Designing a minibinder against the Pseudonocardia Sigma-70-like protein

The surface to be covered on the Sigma-70-like protein from Pseudonocardia spans several strands, a neighboring helix and adjoining loops, with acidic side chains scattered among nonpolar ones.

Target sequence: MTSTYFVTAHRWERGWELHIADAADQEVGVTQCRTLGGAEAMVRDYLALDDRDGNAPLEIRPVFDPAVQEQVTASRARIRAAQLEQEAAAKESRAAVARLDELGLSGTEIAQVLQLSKQRVSDLRKASR

The starting minibinder, 63 residues long: MSEWTRRAIKFASRALIKKKGGREFTEEDVEKIESFLERNGFYDFTADDIWEEYRAAAEEYRA

In silico complex, binder last:
Amino acid sequence: MTSTYFVTAHRWERGWELHIADAADQEVGVTQCRTLGGAEAMVRDYLALDDRDGNAPLEIRPVFDPAVQEQVTASRARIRAAQLEQEAAAKESRAAVARLDELGLSGTEIAQVLQLSKQRVSDLRKASR
Amino acid sequence: MSEWTRRAIKFASRALIKKKGGREFTEEDVEKIESFLERNGFYDFTADDIWEEYRAAAEEYRA
């Protein structure tokens, strides 16, 4: 039976200080890496050096002070919201083109009403037909 | 030797000192630390650098 090790990476002088804990949240040790991409290898080698299971599952996450963490979280949430809004706008545009097409508007008229290019309207009409 | 390499030696020495229960490093222990450093991309050190950091780690272990 293999227990997971939990690693928090703390920003330090343009690299990362890696704090390793076992499943009981007891500190195993500290090591470091230059980039987060190198953290897994460094932790595995450290665990092996400390006579522990260097092949155990690892959960590695960066940790920032609260203000930075809130900013990161908010930025990621904003990015996800923008992506969803873009998807929603695309869906609404397809529906609007289809509706105006049902009313008999030409592609040129649809482009003018929706403030889209004629090419975009053409693409959207193909998707609805 | 860079600060990054010094810290890598320090942390590896702490792990090994703990494993040895505070006993003295041997040449084999130094070789283990050298291998650990090299696998992880550190090459700007000497064996003397490792011995120096070992003494510091041993003092910390006993404190």

Every structure and binding effect described here is computed rather than measured. Each step makes one replacement in the incumbent, the best binder so far, and only a predicted improvement is carried forward.

1. Binder F42 lies in a loop, with no contacts to assign because the starting design cannot be placed reliably on the target. What is the net effect of F42Y on binding? Essentially none is predicted, and the incumbent stays. With the added hydroxyl the placement is still uncertain, so there is no interface to interpret.

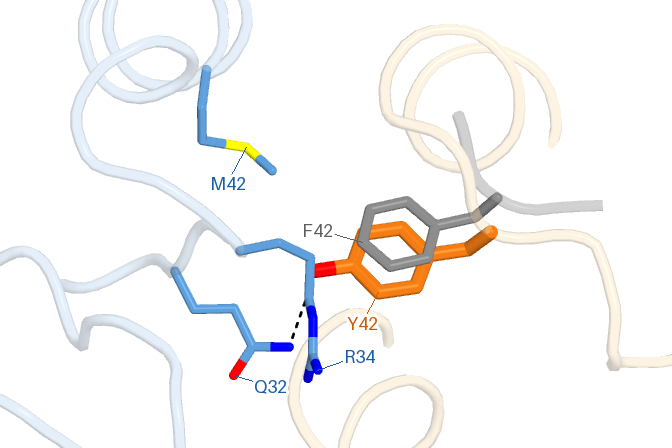
F42Y near target Q32, R34 and M42, with the old side chain gray, the new one orange and target residues blue. In every panel, a dashed line is a polar contact in that particular model; the text counts only contacts that most of the models share.

2. Binder K19, in the first helix, likewise has no assignable partner. Does K19R weaken or strengthen association with the target? In the prediction it does neither, and lysine remains. Exchanging one positive side chain for another leaves the binder without a dependable position.

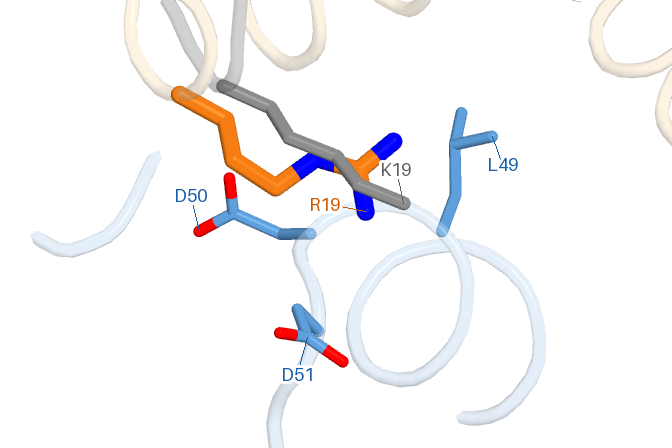
K19R with target L49, D50 and D51.

3. Binder N40 sits in the second helix, its contacts also undefined. Briefly, what does N40H do for binding? It greatly improves predicted binding, and this variant becomes the incumbent. The binder now takes a definite position, where H40 hydrogen-bonds to target T31 and D45, rests against M42 and D45, and makes a backbone hydrogen bond with Q32. Histidine offers a flat packing surface and two polar nitrogens, which probably let it tie a target strand and helix together in a way asparagine cannot.

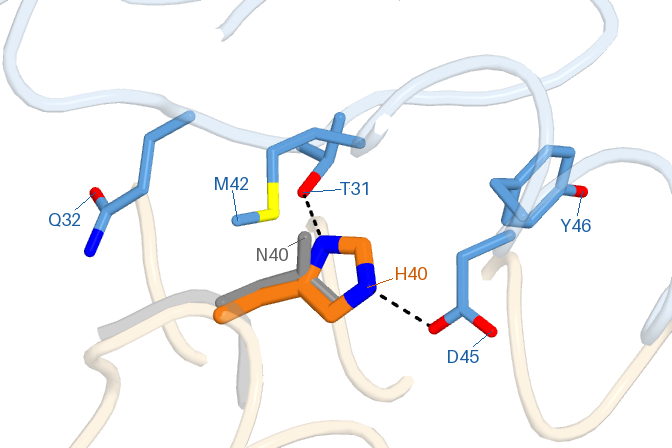
N40H with target T31, Q32, M42, D45 and Y46.

4. Binder K18, in the first helix, forms a salt bridge with target D50 near the like charge of R52. What is the net effect of altering the incumbent by K18R? A gain in predicted binding, so R18 is carried forward. Arginine has the same partners, while binder F11 loses its packing against target Y46, and binder K32 against target L49. These contacts do not explain the gain, though arginine's more widely spread charge may suit the bridge.

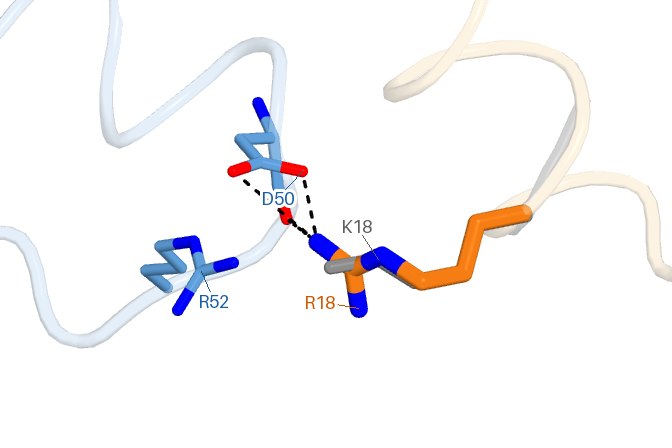
K18R beside target D50 and R52.

5. Binder W4, early in the first helix, lies against target E17, H19 and V30 and hydrogen-bonds to Q32. Does W4E weaken or strengthen the association? It weakens the modelled association severely, and tryptophan stays. The binder shifts, with E4 meeting target W12 and R14 and making a backbone hydrogen bond with Q32. Binder R7 trades target E27 and V30 for W12 and E17. The broad indole probably anchors this end of the helix, whereas glutamate covers less surface and may be repelled by target E17.

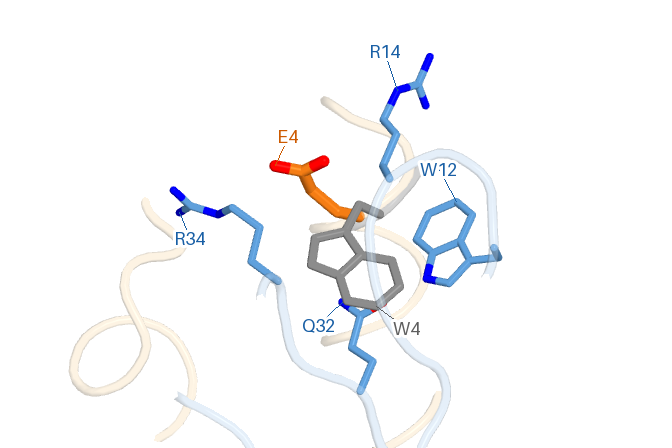
W4E with target W12, R14, Q32 and R34.

6. Binder K19 now rests against target D51. In brief, how does K19Q affect binding? It is predicted to improve it, and Q19 joins the incumbent. Glutamine keeps the D51 contact and adds a hydrogen bond to the backbone of target L49, although binder W4 loses its hydrogen bond to target Q32. The neutral amide seems better suited to this backbone than lysine. Arginine was tried here only before the binder had a settled position, so that comparison says little.

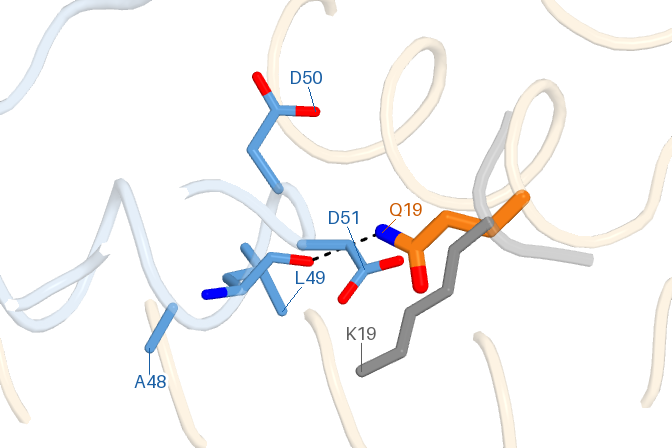
K19Q alongside target A48, L49, D50 and D51.

7. Binder F36, in the second helix, packs against D45, Y46 and L49 of the target helix. What is the net effect of F36V? A large loss in computed binding, so the incumbent is unchanged. Valine reaches only L49. Binder F11 and H40 gain contacts with target Y46, but binder W4 loses one with target L18, and binder Q19 loses its hydrogen bond. A short, branched side chain probably cannot span the surface that the ring covers.

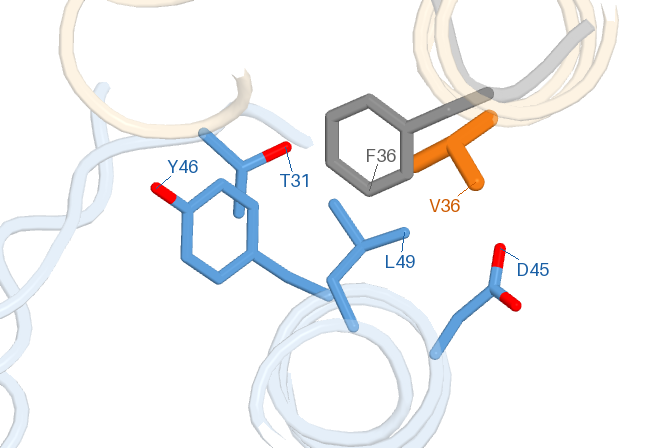
F36V with target T31, D45, Y46 and L49.

8. In the incumbent, binder loop residue F42 lies against target T31 and Q32. Does F42Y weaken or strengthen association in this setting? Neither, by the prediction, and phenylalanine is retained. Tyrosine packs against Q32 alone, while binder W4 regains its hydrogen bond to target Q32 and loses contact with L18. The shared aromatic ring seems to do the work, with the hydroxyl merely tolerated.

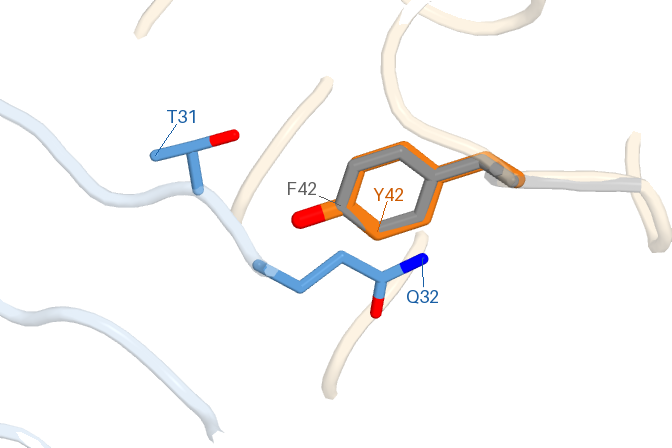
F42Y beside target T31 and Q32.

9. Binder F36 still spans target D45, Y46 and L49. Briefly, what does F36T do for binding? It sharply impairs predicted binding and is discarded. Threonine touches only D45, and again binder W4 parts from target L18 and binder Q19 loses its bond to target L49. Since nonpolar valine and polar threonine both fare badly, the missing bulk and reach are likelier causes than polarity.

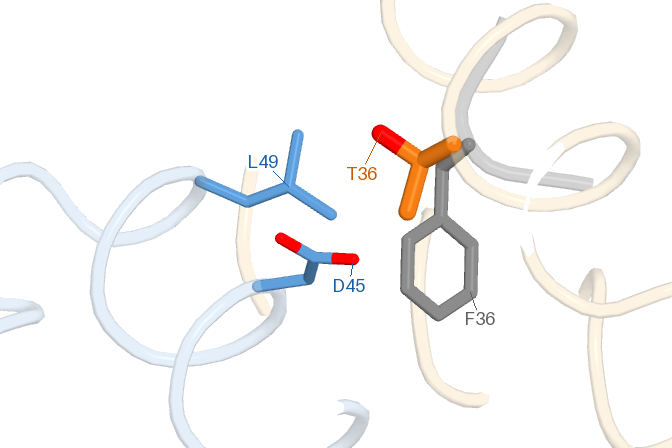
F36T with target D45 and L49.

10. Binder F42 contacts target T31 and Q32, as before. What is the net effect when the incumbent receives F42Q? A large predicted loss in binding, and F42 stays. Glutamine finds no lasting partner, and the binder shifts, moving its W4 from target E17, L18 and H19 toward G15 and Q32. Given that tyrosine is tolerated, a ring in this loop probably helps hold the whole binder in register.

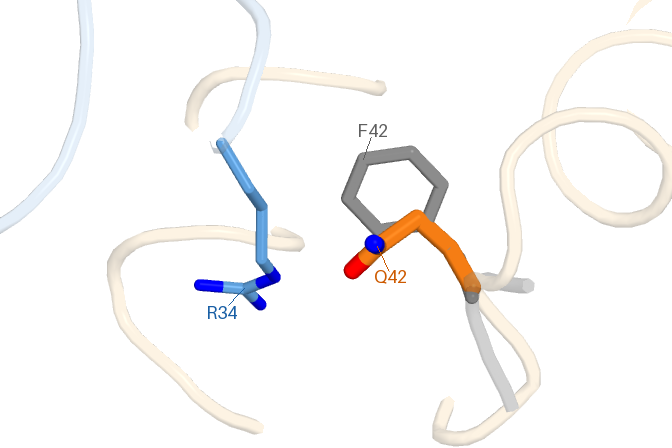
F42Q with target R34.

11. Binder K20, in the first helix, makes no consistent contact with the target. Does K20R weaken or strengthen the association? The computed association is about the same, so the incumbent stands. Arginine also finds no regular partner, and a replacement that preserves charge outside the interface presumably has little to alter.

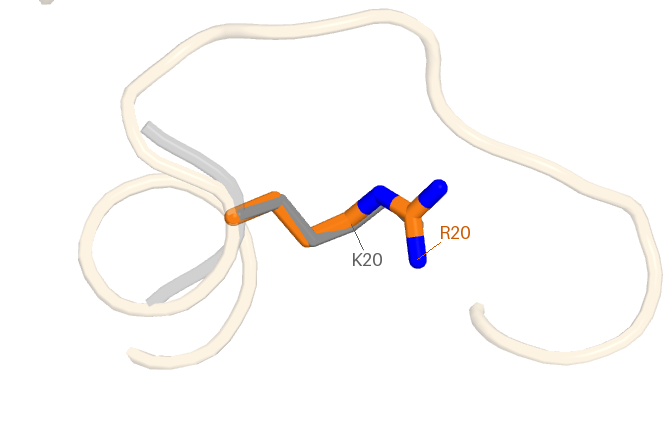
K20R, with no target residue near enough to be drawn.

12. Binder A12, in the first helix, only grazes target L49. In short, how does A12W affect binding? It is predicted to impair it greatly, and alanine is kept. The variant can no longer be placed with confidence, so no new contacts can be read. The likely trouble is that the gap beside the target helix is too narrow for an indole.

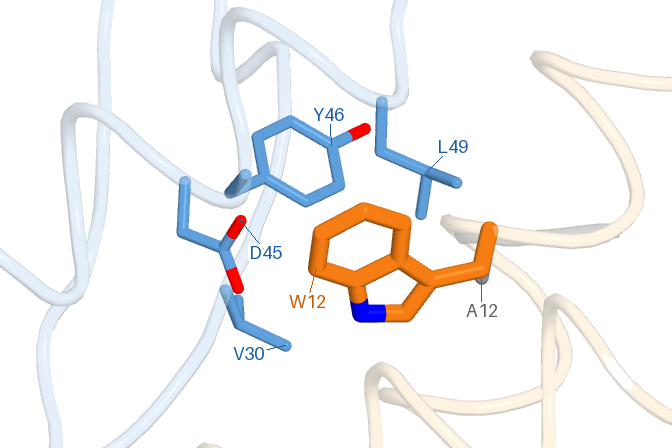
A12W with target V30, D45, Y46 and L49.

13. Binder A8, one helical turn earlier, lightly brushes target V30. What is the net effect of A8L? A large loss in modelled binding, leaving the incumbent as it is. Leucine packs against target Q32 and M42, but the binder moves, and its W4 leaves target E17, L18 and H19 for W12 and G15. The extra bulk probably levers the helix out of place, so a residue can gain contacts while the design gets worse.

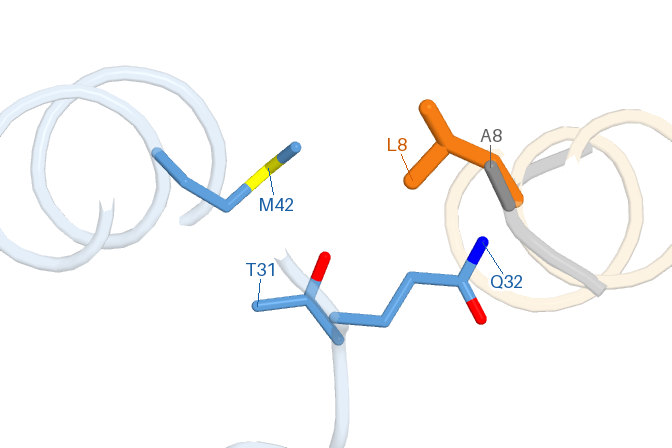
A8L near target T31, Q32 and M42.

14. Binder A15, also in the first helix, sits against target D50. Does A15E weaken or strengthen the association? It weakens the predicted association greatly and is dropped. No reliable placement remains. Glutamate would bring both bulk and negative charge up to target D50 and D51, and either crowding or repulsion could be responsible.

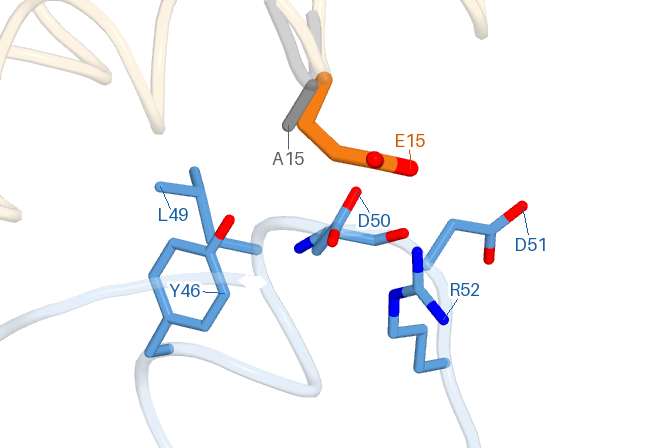
A15E with target Y46, L49, D50, D51 and R52.

15. Binder R39, in the second helix, forms a salt bridge with target D45. Briefly, what does R39K do for binding? It badly impairs computed binding, so arginine stays. Lysine keeps the bridge and packs against D45, yet the binder shifts and its W4 leaves target E17, L18 and H19. The local contacts do not explain so large a loss. Perhaps arginine's reach and flat, forked tip fix an orientation that charge alone cannot.

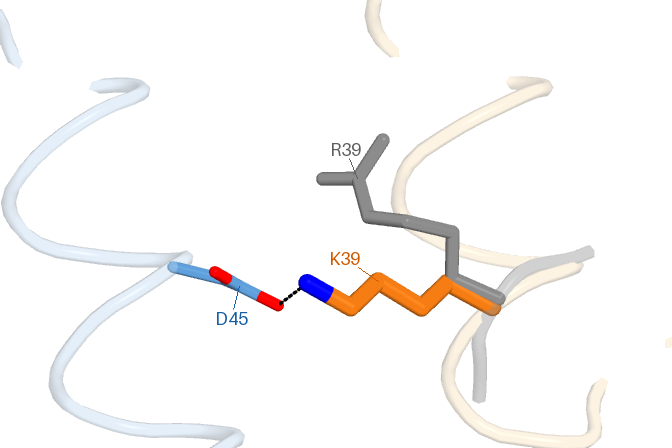
R39K beside target D45.

16. Binder F11, midway along the first helix, lies across target E27, V28, G29 and V30. What is the net effect of F11I? A large loss in predicted binding, and phenylalanine remains. The variant has no trustworthy position on the target. Because target G29 lacks a side chain, the strand probably offers a flat bed that suits a ring better than branched isoleucine, although both are hydrophobic.

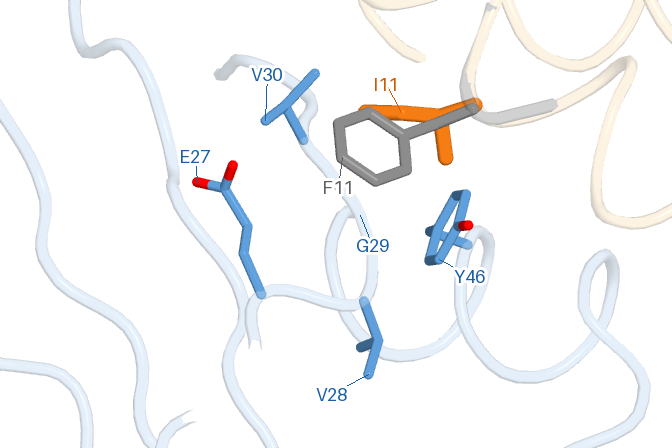
F11I with target E27, V28, G29, V30 and Y46.

17. Binder H40 hydrogen-bonds to target T31 and D45, packs against both and M42, and has a backbone hydrogen bond with Q32. Does H40Y weaken or strengthen the association? It greatly weakens the modelled association, and histidine is kept. As with asparagine here, the binder's placement is uncertain. Tyrosine is probably too long and lacks the ring nitrogens, which suggests that the site needs a ring both compact and polar.

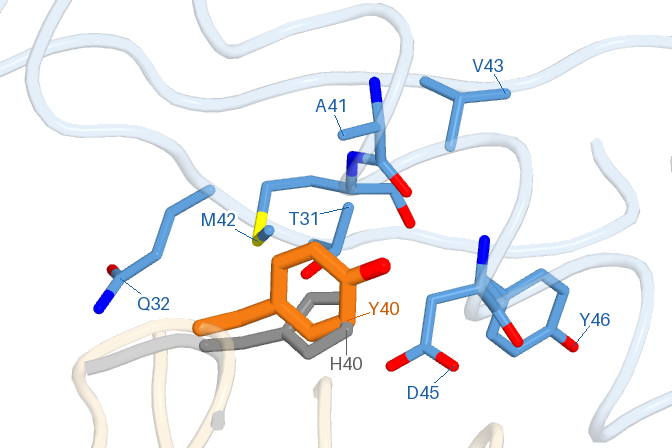
H40Y with target T31, Q32, A41, M42, V43, D45 and Y46.

The best design overall carries N40H, K18R and K19Q. Its interface is modelled with confidence, and it is predicted to bind far better than the starting design.

Its sequence: MSEWTRRAIKFASRALIRQKGGREFTEEDVEKIESFLERHGFYDFTADDIWEEYRAAAEEYRA

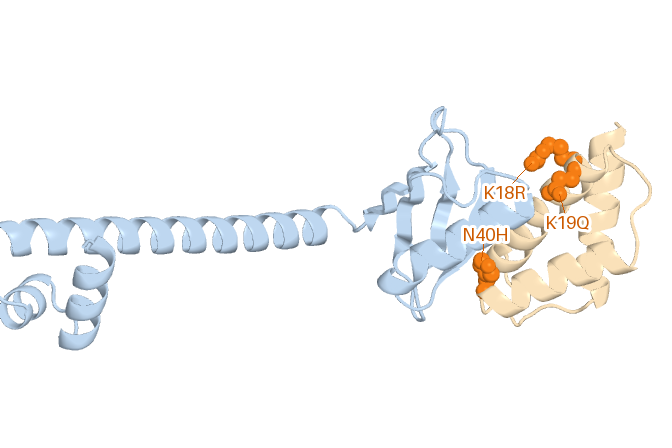
The whole final complex, with the target pale blue, the binder pale orange and the side chains that differ from the start as orange spheres.

Against this target, the predictions favor a histidine at binder position 40, linking target T31 and D45, within a frame of aromatic side chains. Binder W4 and F11 cover the target strands, binder F36 spans the target helix, and phenylalanine or tyrosine at binder position 42 rests against target Q32.

Around that frame, they favor arginines at binder positions 18 and 39, paired with target D50 and D45, and a glutamine at binder position 19 that reaches the backbone of target L49. Binder R7 also forms a salt bridge, with target E27, though no replacement tests its worth. Binder positions 8, 12 and 15 do best as alanine among the residues tried, while position 20 accepts lysine or arginine.

The predictions argue against adding bulk at those alanines, placing an acid opposite target D50, and trading the interface rings for smaller or non-aromatic side chains. They also disfavor lysine at binder position 39 and tyrosine at 40, where keeping a charge or a ring appears insufficient without the matching shape.